# Editing a minibinder against arginine decarboxylase AaxB

The target was the pyruvoyl-dependent arginine decarboxylase AaxB from Nocardioides.

Target sequence: MSPHDDAPTTPSGGGAPLVISVRSATGTGQTPLSAFDDALHAAGVGDLNLIPLSSVVPPSAEIRRGDHSPFPATHGDRLYCVLSVAHAELRGASAWAGIGWTHGGEKGGYFVEHHGGSSESVQELIRLTLTDMAERRGIPVGEIHQEIVGVHCDDLPVCAVVVAAYEARGWGAAW

Starting binder sequence: SYQEYMEKGKKYAREYKAENPLPASDDDTGGLSEDLFDQLVSVVYSRPELSEEEQKELYYEYFKLVLN

Predicted complex (target, then binder):
Amino acid sequence: MSPHDDAPTTPSGGGAPLVISVRSATGTGQTPLSAFDDALHAAGVGDLNLIPLSSVVPPSAEIRRGDHSPFPATHGDRLYCVLSVAHAELRGASAWAGIGWTHGGEKGGYFVEHHGGSSESVQELIRLTLTDMAERRGIPVGEIHQEIVGVHCDDLPVCAVVVAAYEARGWGAAW
Amino acid sequence: SYQEYMEKGKKYAREYKAENPLPASDDDTGGLSEDLFDQLVSVVYSRPELSEEEQKELYYEYFKLVLN
Repeated sequence: MSPHDDAPTTPSGGGAPLVISVRSATGTGQTPLSAFDDALHAAGVGDLNLIPLSSVVPPSAEIRRGDHSPFPATHGDRLYCVLSVAHAELRGASAWAGIGWTHGGEKGGYFVEHHGGSSESVQELIRLTLTDMAERRGIPVGEIHQEIVGVHCDDLPVCAVVVAAYEARGWGAAW
Repeated sequence: SYQEYMEKGKKYAREYKAENPLPASDDDTGGLSEDLFDQLVSVVYSRPELSEEEQKELYYEYFKLVLN
């Protein structure tokens, strides 16, 4: 692959399905913003412009977890993603972020993102939301998958993030 | 459950407000943003070993801390 090409920074193959990489991390910093930056860096998606999607999973997309390596992209690229963020800055407080989904099929699926002060709360909201969305569509909810991470605040602002990273695009491409 | 702690937090926020009137707040979180209120509740949720009275005192301690 030539570095001079006007192609996206990750391949958007006509024959290969989209791979959505779900990452989770926590961070700390002198401000909530720097804690968020620290968490994004730890999730391998730092230095990118995150563009939040309305959480729809395209047909035949593959969802993978457990990859913490830097997302293949160049500094400042647009990263299309679903993002859950939770912050805490009160001593003793906790921040929990989560993304849930049902396994996508030929028709695709949905991510649902929630945050709150406990893992229990995030889990309950994910289940409720996915179940409600499935009921409205007249389909079974299926097996629910979740990625949830939390962090406790001692002194400095902390942040928990969960990112479903779809695709990175450079700024040189047509829109 | 976490929801029970949220409801108790709202109850105590109303009681705190009645004892410490705030000029611009009529919401059920005592004038705190939802995210800040959630942080406060999470503090108490992490302390289930405390008695109900001790938990109420902890809610009040944090209301005082964040509103002053």

All structures and binding outcomes here were predicted by computation, and none was measured in an assay.

## Round 1: Val43→Tyr

Val43, in binder helix 2, rested against target Gly92 and Ala93. Following Val43→Tyr, the predicted complex was far less stable than with the starting design, which remained the baseline. No reliable binding pose emerged. Valine lay close to the target's backbone, probably leaving too little room for an aromatic ring.

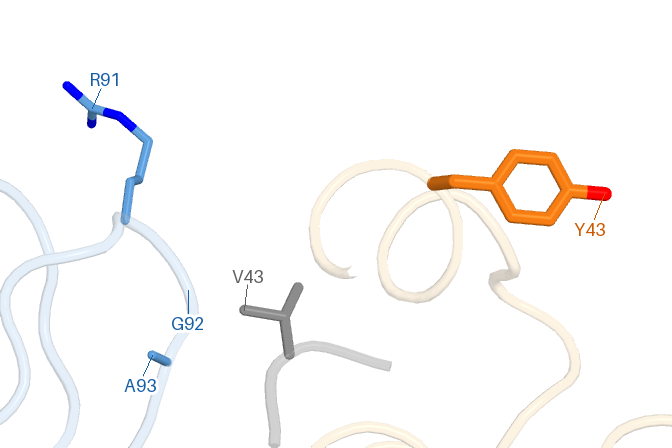
Val43→Tyr laid onto the baseline pose, with the old side chain gray, the new one orange, and target Arg91, Gly92 and Ala93 blue. The close-ups each come from a single predicted structure, whose polar contacts are dashed; the description keeps to bonds found in a majority of the models.

## Round 2: Gln39→His/Ser46→Tyr

In binder helix 2, Gln39 packed against target Ala88, Leu90 and Ala93 and hydrogen-bonded to the backbone of Glu89 and Leu90. Binder Ser46 only grazed target Gly92. With Gln39→His/Ser46→Tyr, predicted binding came out much weaker than for the baseline. The variant could not be placed with confidence. Lost glutamine hydrogen bonds or crowding by tyrosine could each have been responsible.

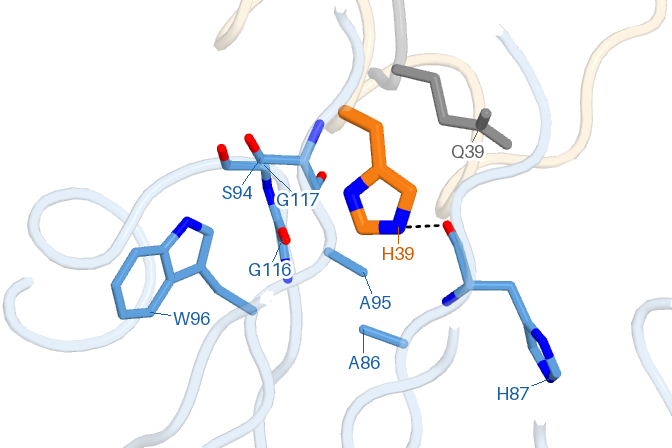
Gln39→His, with target residues including His87, Ser94, Trp96 and Gly117.

## Round 3: Leu40→Tyr

Leu40, in binder helix 2, made only marginal contact with target Leu90. Once Leu40→Tyr was introduced, the design became a weaker binder in the model. The tyrosine packed against Leu90, but binder Leu36 and Val66 no longer did, and binder Tyr62 lost its hydrogen bond to the backbone of target Arg91. The ring apparently gained its contact at its neighbours' expense.

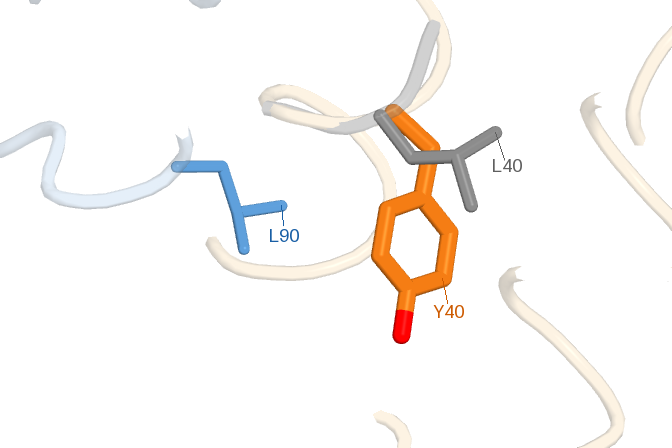
Leu40→Tyr beside target Leu90.

## Round 4: Ser1→Arg

Ser1, at the binder's N-terminus, brushed target Glu120. In silico, Ser1→Arg lowered affinity sharply. Although arginine can pair with glutamate, no dependable pose was found, so the contacts offered no explanation.

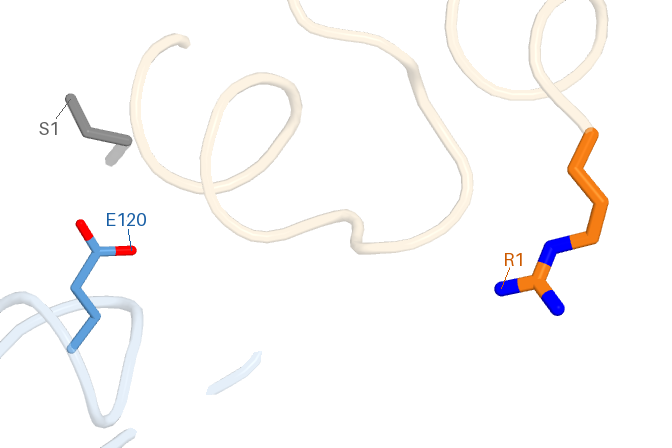
Ser1→Arg superimposed on the baseline pose, near target Glu120.

## Round 5: Leu40→Phe/Ser42→Asn

Binder Leu40 lightly touched target Leu90. Ser42, on the same helix, hydrogen-bonded to the backbone of target Ser94 and lay against Gly117. With Leu40→Phe/Ser42→Asn, computed affinity fell steeply, and the binder's placement became uncertain. Asparagine may have been too long for the serine's niche, or phenylalanine may have disturbed packing around Leu90; the round could not separate these effects.

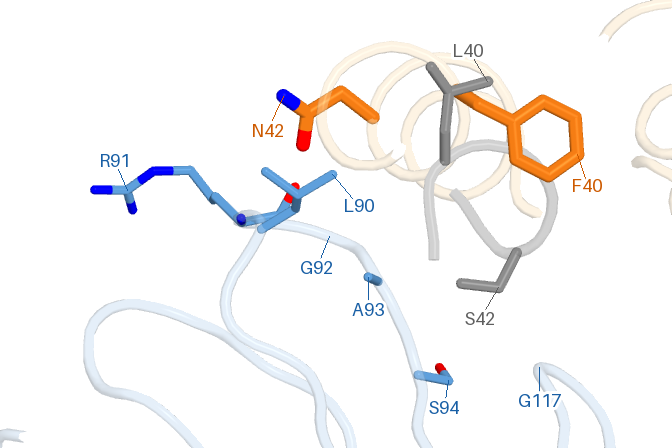
Leu40→Phe/Ser42→Asn laid onto the baseline pose, with target Leu90 through Ser94 and Gly117.

## Round 6: Ser46→Asn

Ser46, in binder helix 2, scarcely reached target Gly92. Following Ser46→Asn, the modelled complex was more stable, and this variant became the baseline. Asn46 hydrogen-bonded to the backbone of target Gly92 and to Ser94, its longer amide side chain apparently spanning a gap that serine could not.

These bonds seemed to outweigh losses elsewhere. Binder Asp35 lost its hydrogen bond to target His115, binder Asp38 its packing against target Gly116, and binder Tyr62 its bond to the backbone of target Arg91.

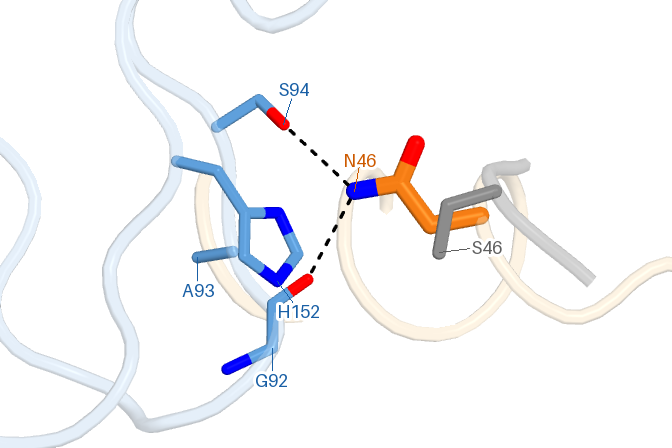
Ser46→Asn with target Gly92, Ala93, Ser94 and His152.

## Round 7: Asp35→Ile

Asp35, in binder helix 2, now only skimmed target His87. With Asp35→Ile, computed binding came out weaker than for the baseline. Isoleucine made no lasting contact with the target. A hydrophobic side chain may have been a poor match for a position that gave it no target surface to cover.

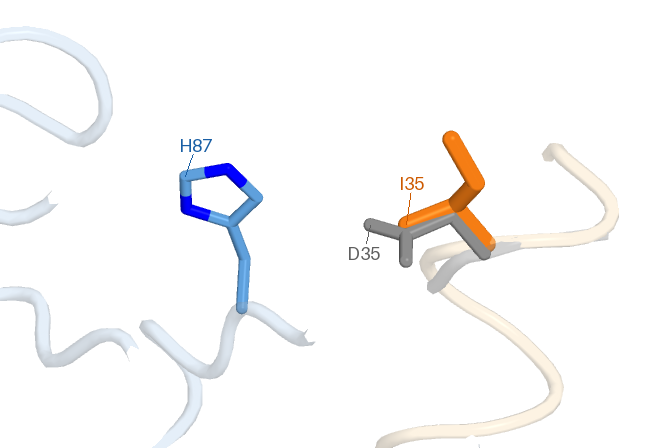
Asp35→Ile near target His87.

## Round 8: Tyr2→Ser

Tyr2, in binder helix 1, lay across target Gly117, Ser118 and Ser121 and made a backbone hydrogen bond to Glu120. Once Tyr2→Ser was introduced, the design was predicted to be a much weaker binder. Serine hydrogen-bonded to target Ser118 and still touched Ser121, but the Gly117 and Glu120 contacts were gone. A small polar group probably could not replace the ring's broad packing surface.

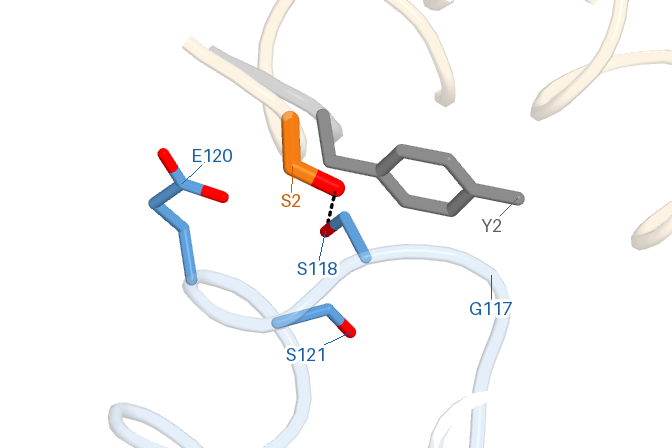
Tyr2→Ser with target Gly117, Ser118, Glu120 and Ser121.

## Round 9: Gln39→Trp

Binder Gln39 still sat among target Ala88, Leu90 and Ala93, bonded to the backbone of Glu89 and Leu90. In silico, Gln39→Trp greatly lowered affinity. No trustworthy pose resulted. Glutamine's amide can both donate and accept hydrogen bonds, which suits an exposed loop backbone, and the bulky indole was unlikely to reproduce that fit.

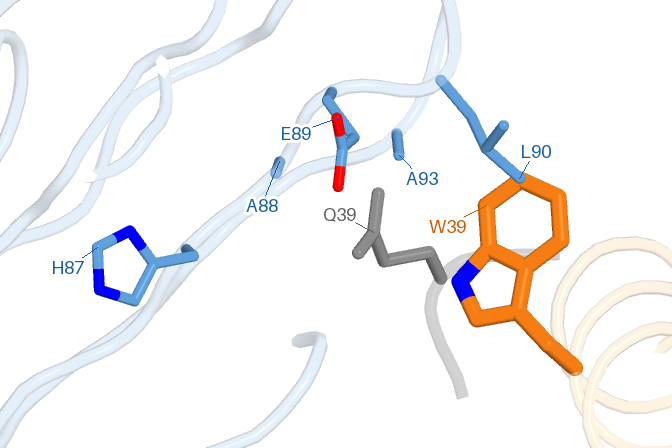
Gln39→Trp overlaid on the baseline pose, with target His87 through Leu90 and Ala93.

## Round 10: Tyr2→Thr

In the baseline, binder Tyr2 covered target Gly117, Ser118 and Ser121 and kept its backbone bond to Glu120. With Tyr2→Thr, predicted affinity fell a long way. This time the binder had no well-defined position. Together with the serine result, this suggested that the site needed tyrosine's size or ring, and that a hydroxyl was not enough.

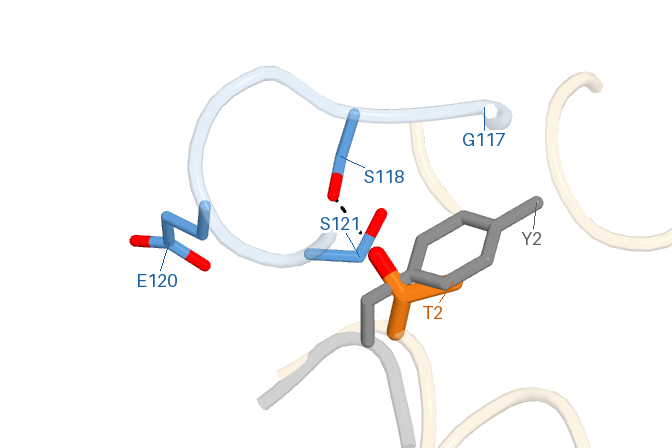
Tyr2→Thr with target Gly117, Ser118, Glu120 and Ser121.

## Round 11: Asp35→Ser/Leu40→Ile

In binder helix 2, Asp35 and Leu40 made glancing contact with target His87 and Leu90, respectively. Following Asp35→Ser/Leu40→Ile, the predicted complex was more stable, and both edits joined Asn46 in the baseline.

Ser35 had no persistent target contact, and Ile40 still only grazed Leu90. The gains lay in binder helix 3, where Tyr62 recovered its bond to the backbone of target Arg91 and Val66 packed against target Leu90. The pair may have helped that helix settle against the target, but neither edit could be credited alone.

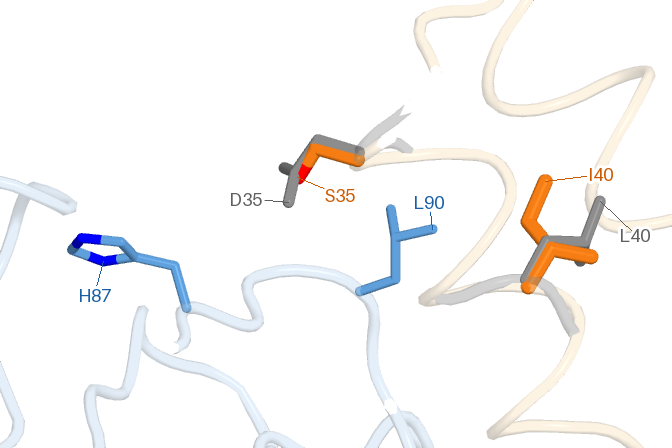
Asp35→Ser/Leu40→Ile with target His87 and Leu90.

## Round 12: Val43→Thr

Binder Val43 sat against target Gly92 and Ala93. With Val43→Thr, modelled binding came out far weaker than for the baseline. Threonine touched the same residues, so lost contacts did not account for the drop. It has nearly valine's shape but trades a methyl for a hydroxyl, and burying that polar group without a partner was probably costly.

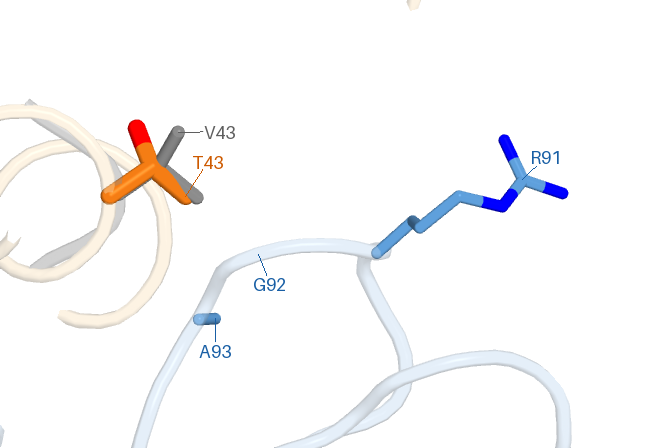
Val43→Thr with target Arg91, Gly92 and Ala93.

## Round 13: Pro21→Gly

Pro21 lay in a binder loop and had no sustained contact with the target. Once Pro21→Gly was introduced, the design became a tighter binder in the prediction, and the edit entered the baseline. Glycine made no steady contact either, but binder Asp38 regained its packing against target Gly116. A more flexible loop may have let helix 2 adjust, though the contacts did not establish a cause.

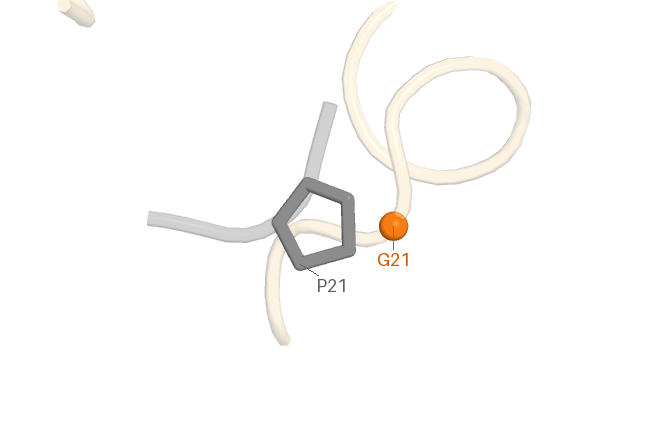
Pro21→Gly, with no target residue near enough to be drawn.

## Round 14: Asp38→Pro/Val43→Ala

In binder helix 2, Asp38 packed against target Gly116 and hydrogen-bonded to the backbone of Gly117, while Val43 covered target Gly92 and Ala93. In silico, Asp38→Pro/Val43→Ala lowered affinity.

Pro38 had no stable target contact, whereas Ala43 kept valine's partners. Binder Ser42 gained packing against target Ala93 and a bond to the Gly117 backbone, but binder Leu36 came away from target Leu90. Losing the aspartate's contacts, straining the helix with proline or shrinking the side chain at 43 could all have contributed.

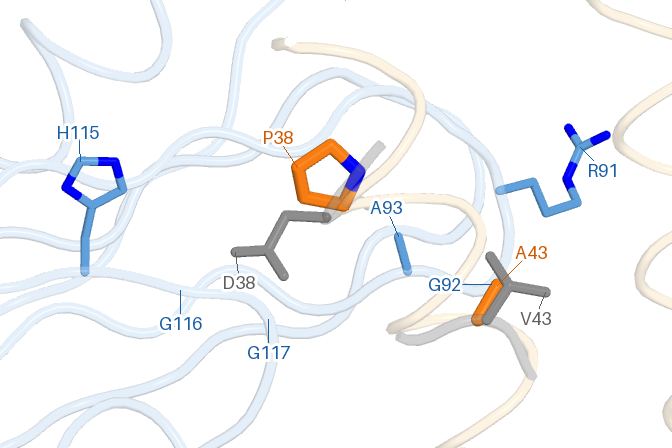
Asp38→Pro/Val43→Ala with target Arg91 through Ala93 and His115 through Gly117.

## Round 15: Tyr62→Phe

Tyr62, in binder helix 3, leaned on target Leu90 and hydrogen-bonded to the backbone of Arg91. With Tyr62→Phe, expected affinity fell. Phenylalanine preserved the packing but lost the bond. Because the two residues differ only by a hydroxyl, that bond was the likely source of tyrosine's advantage.

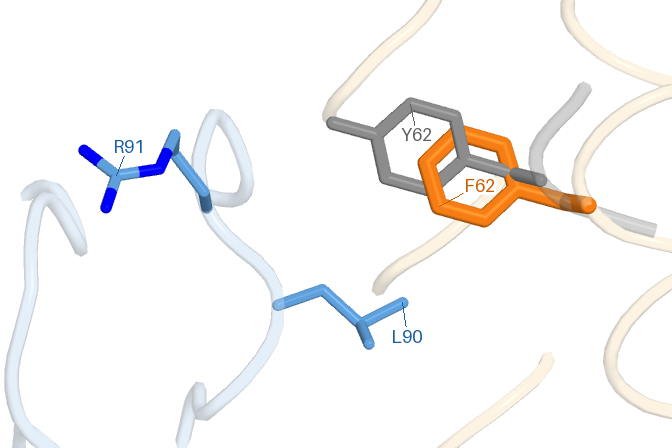
Tyr62→Phe with target Leu90 and Arg91.

## The final design: Pro21→Gly/Asp35→Ser/Leu40→Ile/Ser46→Asn

The best design was the baseline established in round 13. It had a confidently modelled interface and was predicted to bind far better than the starting design.

Final binder sequence: SYQEYMEKGKKYAREYKAENGLPASDDDTGGLSESLFDQIVSVVYNRPELSEEEQKELYYEYFKLVLN

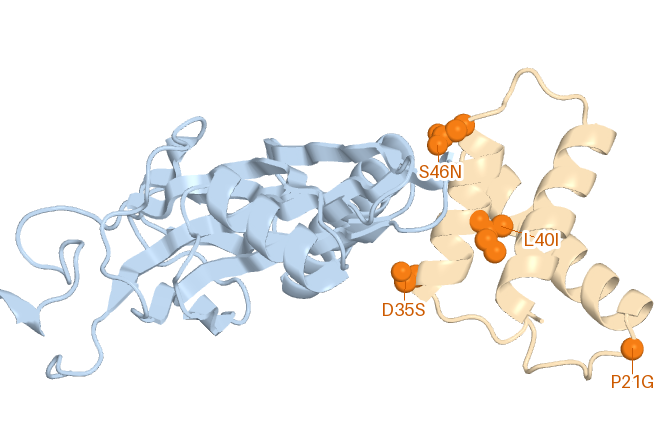
The whole final complex, with the target pale blue, the binder pale orange and the side chains that differ from the start as orange spheres.

## What this target wanted from a binder

The predictions favored hydrogen bonds to the target's exposed backbone, combined with close packing around its Leu90, Gly92 and Ala93. Binder helix 2 carried most of this interface. It did best with amides at 39 (glutamine) and 46 (asparagine) and a compact, nonpolar valine at 43. On the other helices, the predictions favored tyrosine at 2, probably for its broad ring, and at 62, where the hydroxyl reached the target's backbone.

Binder Asp38 and Ser42 also bonded to the target's backbone, although they were changed only in paired edits. Binder Leu36 and Val66 supplied nonpolar packing against target Leu90, and binder Tyr45 contacted target Ser118 and Glu120, but no alternatives were tried there. Away from the main contacts, the predictions favored binder Gly21 and the pairing of Ser35 with Ile40.

They disfavored aromatic replacements at binder positions 39, 40 and 43, polar threonine at 43, small side chains at 2, and loss of the hydroxyl at 62. Arginine at 1, isoleucine at 35, and the pairs containing Pro38 or Asn42 were also predicted to weaken binding.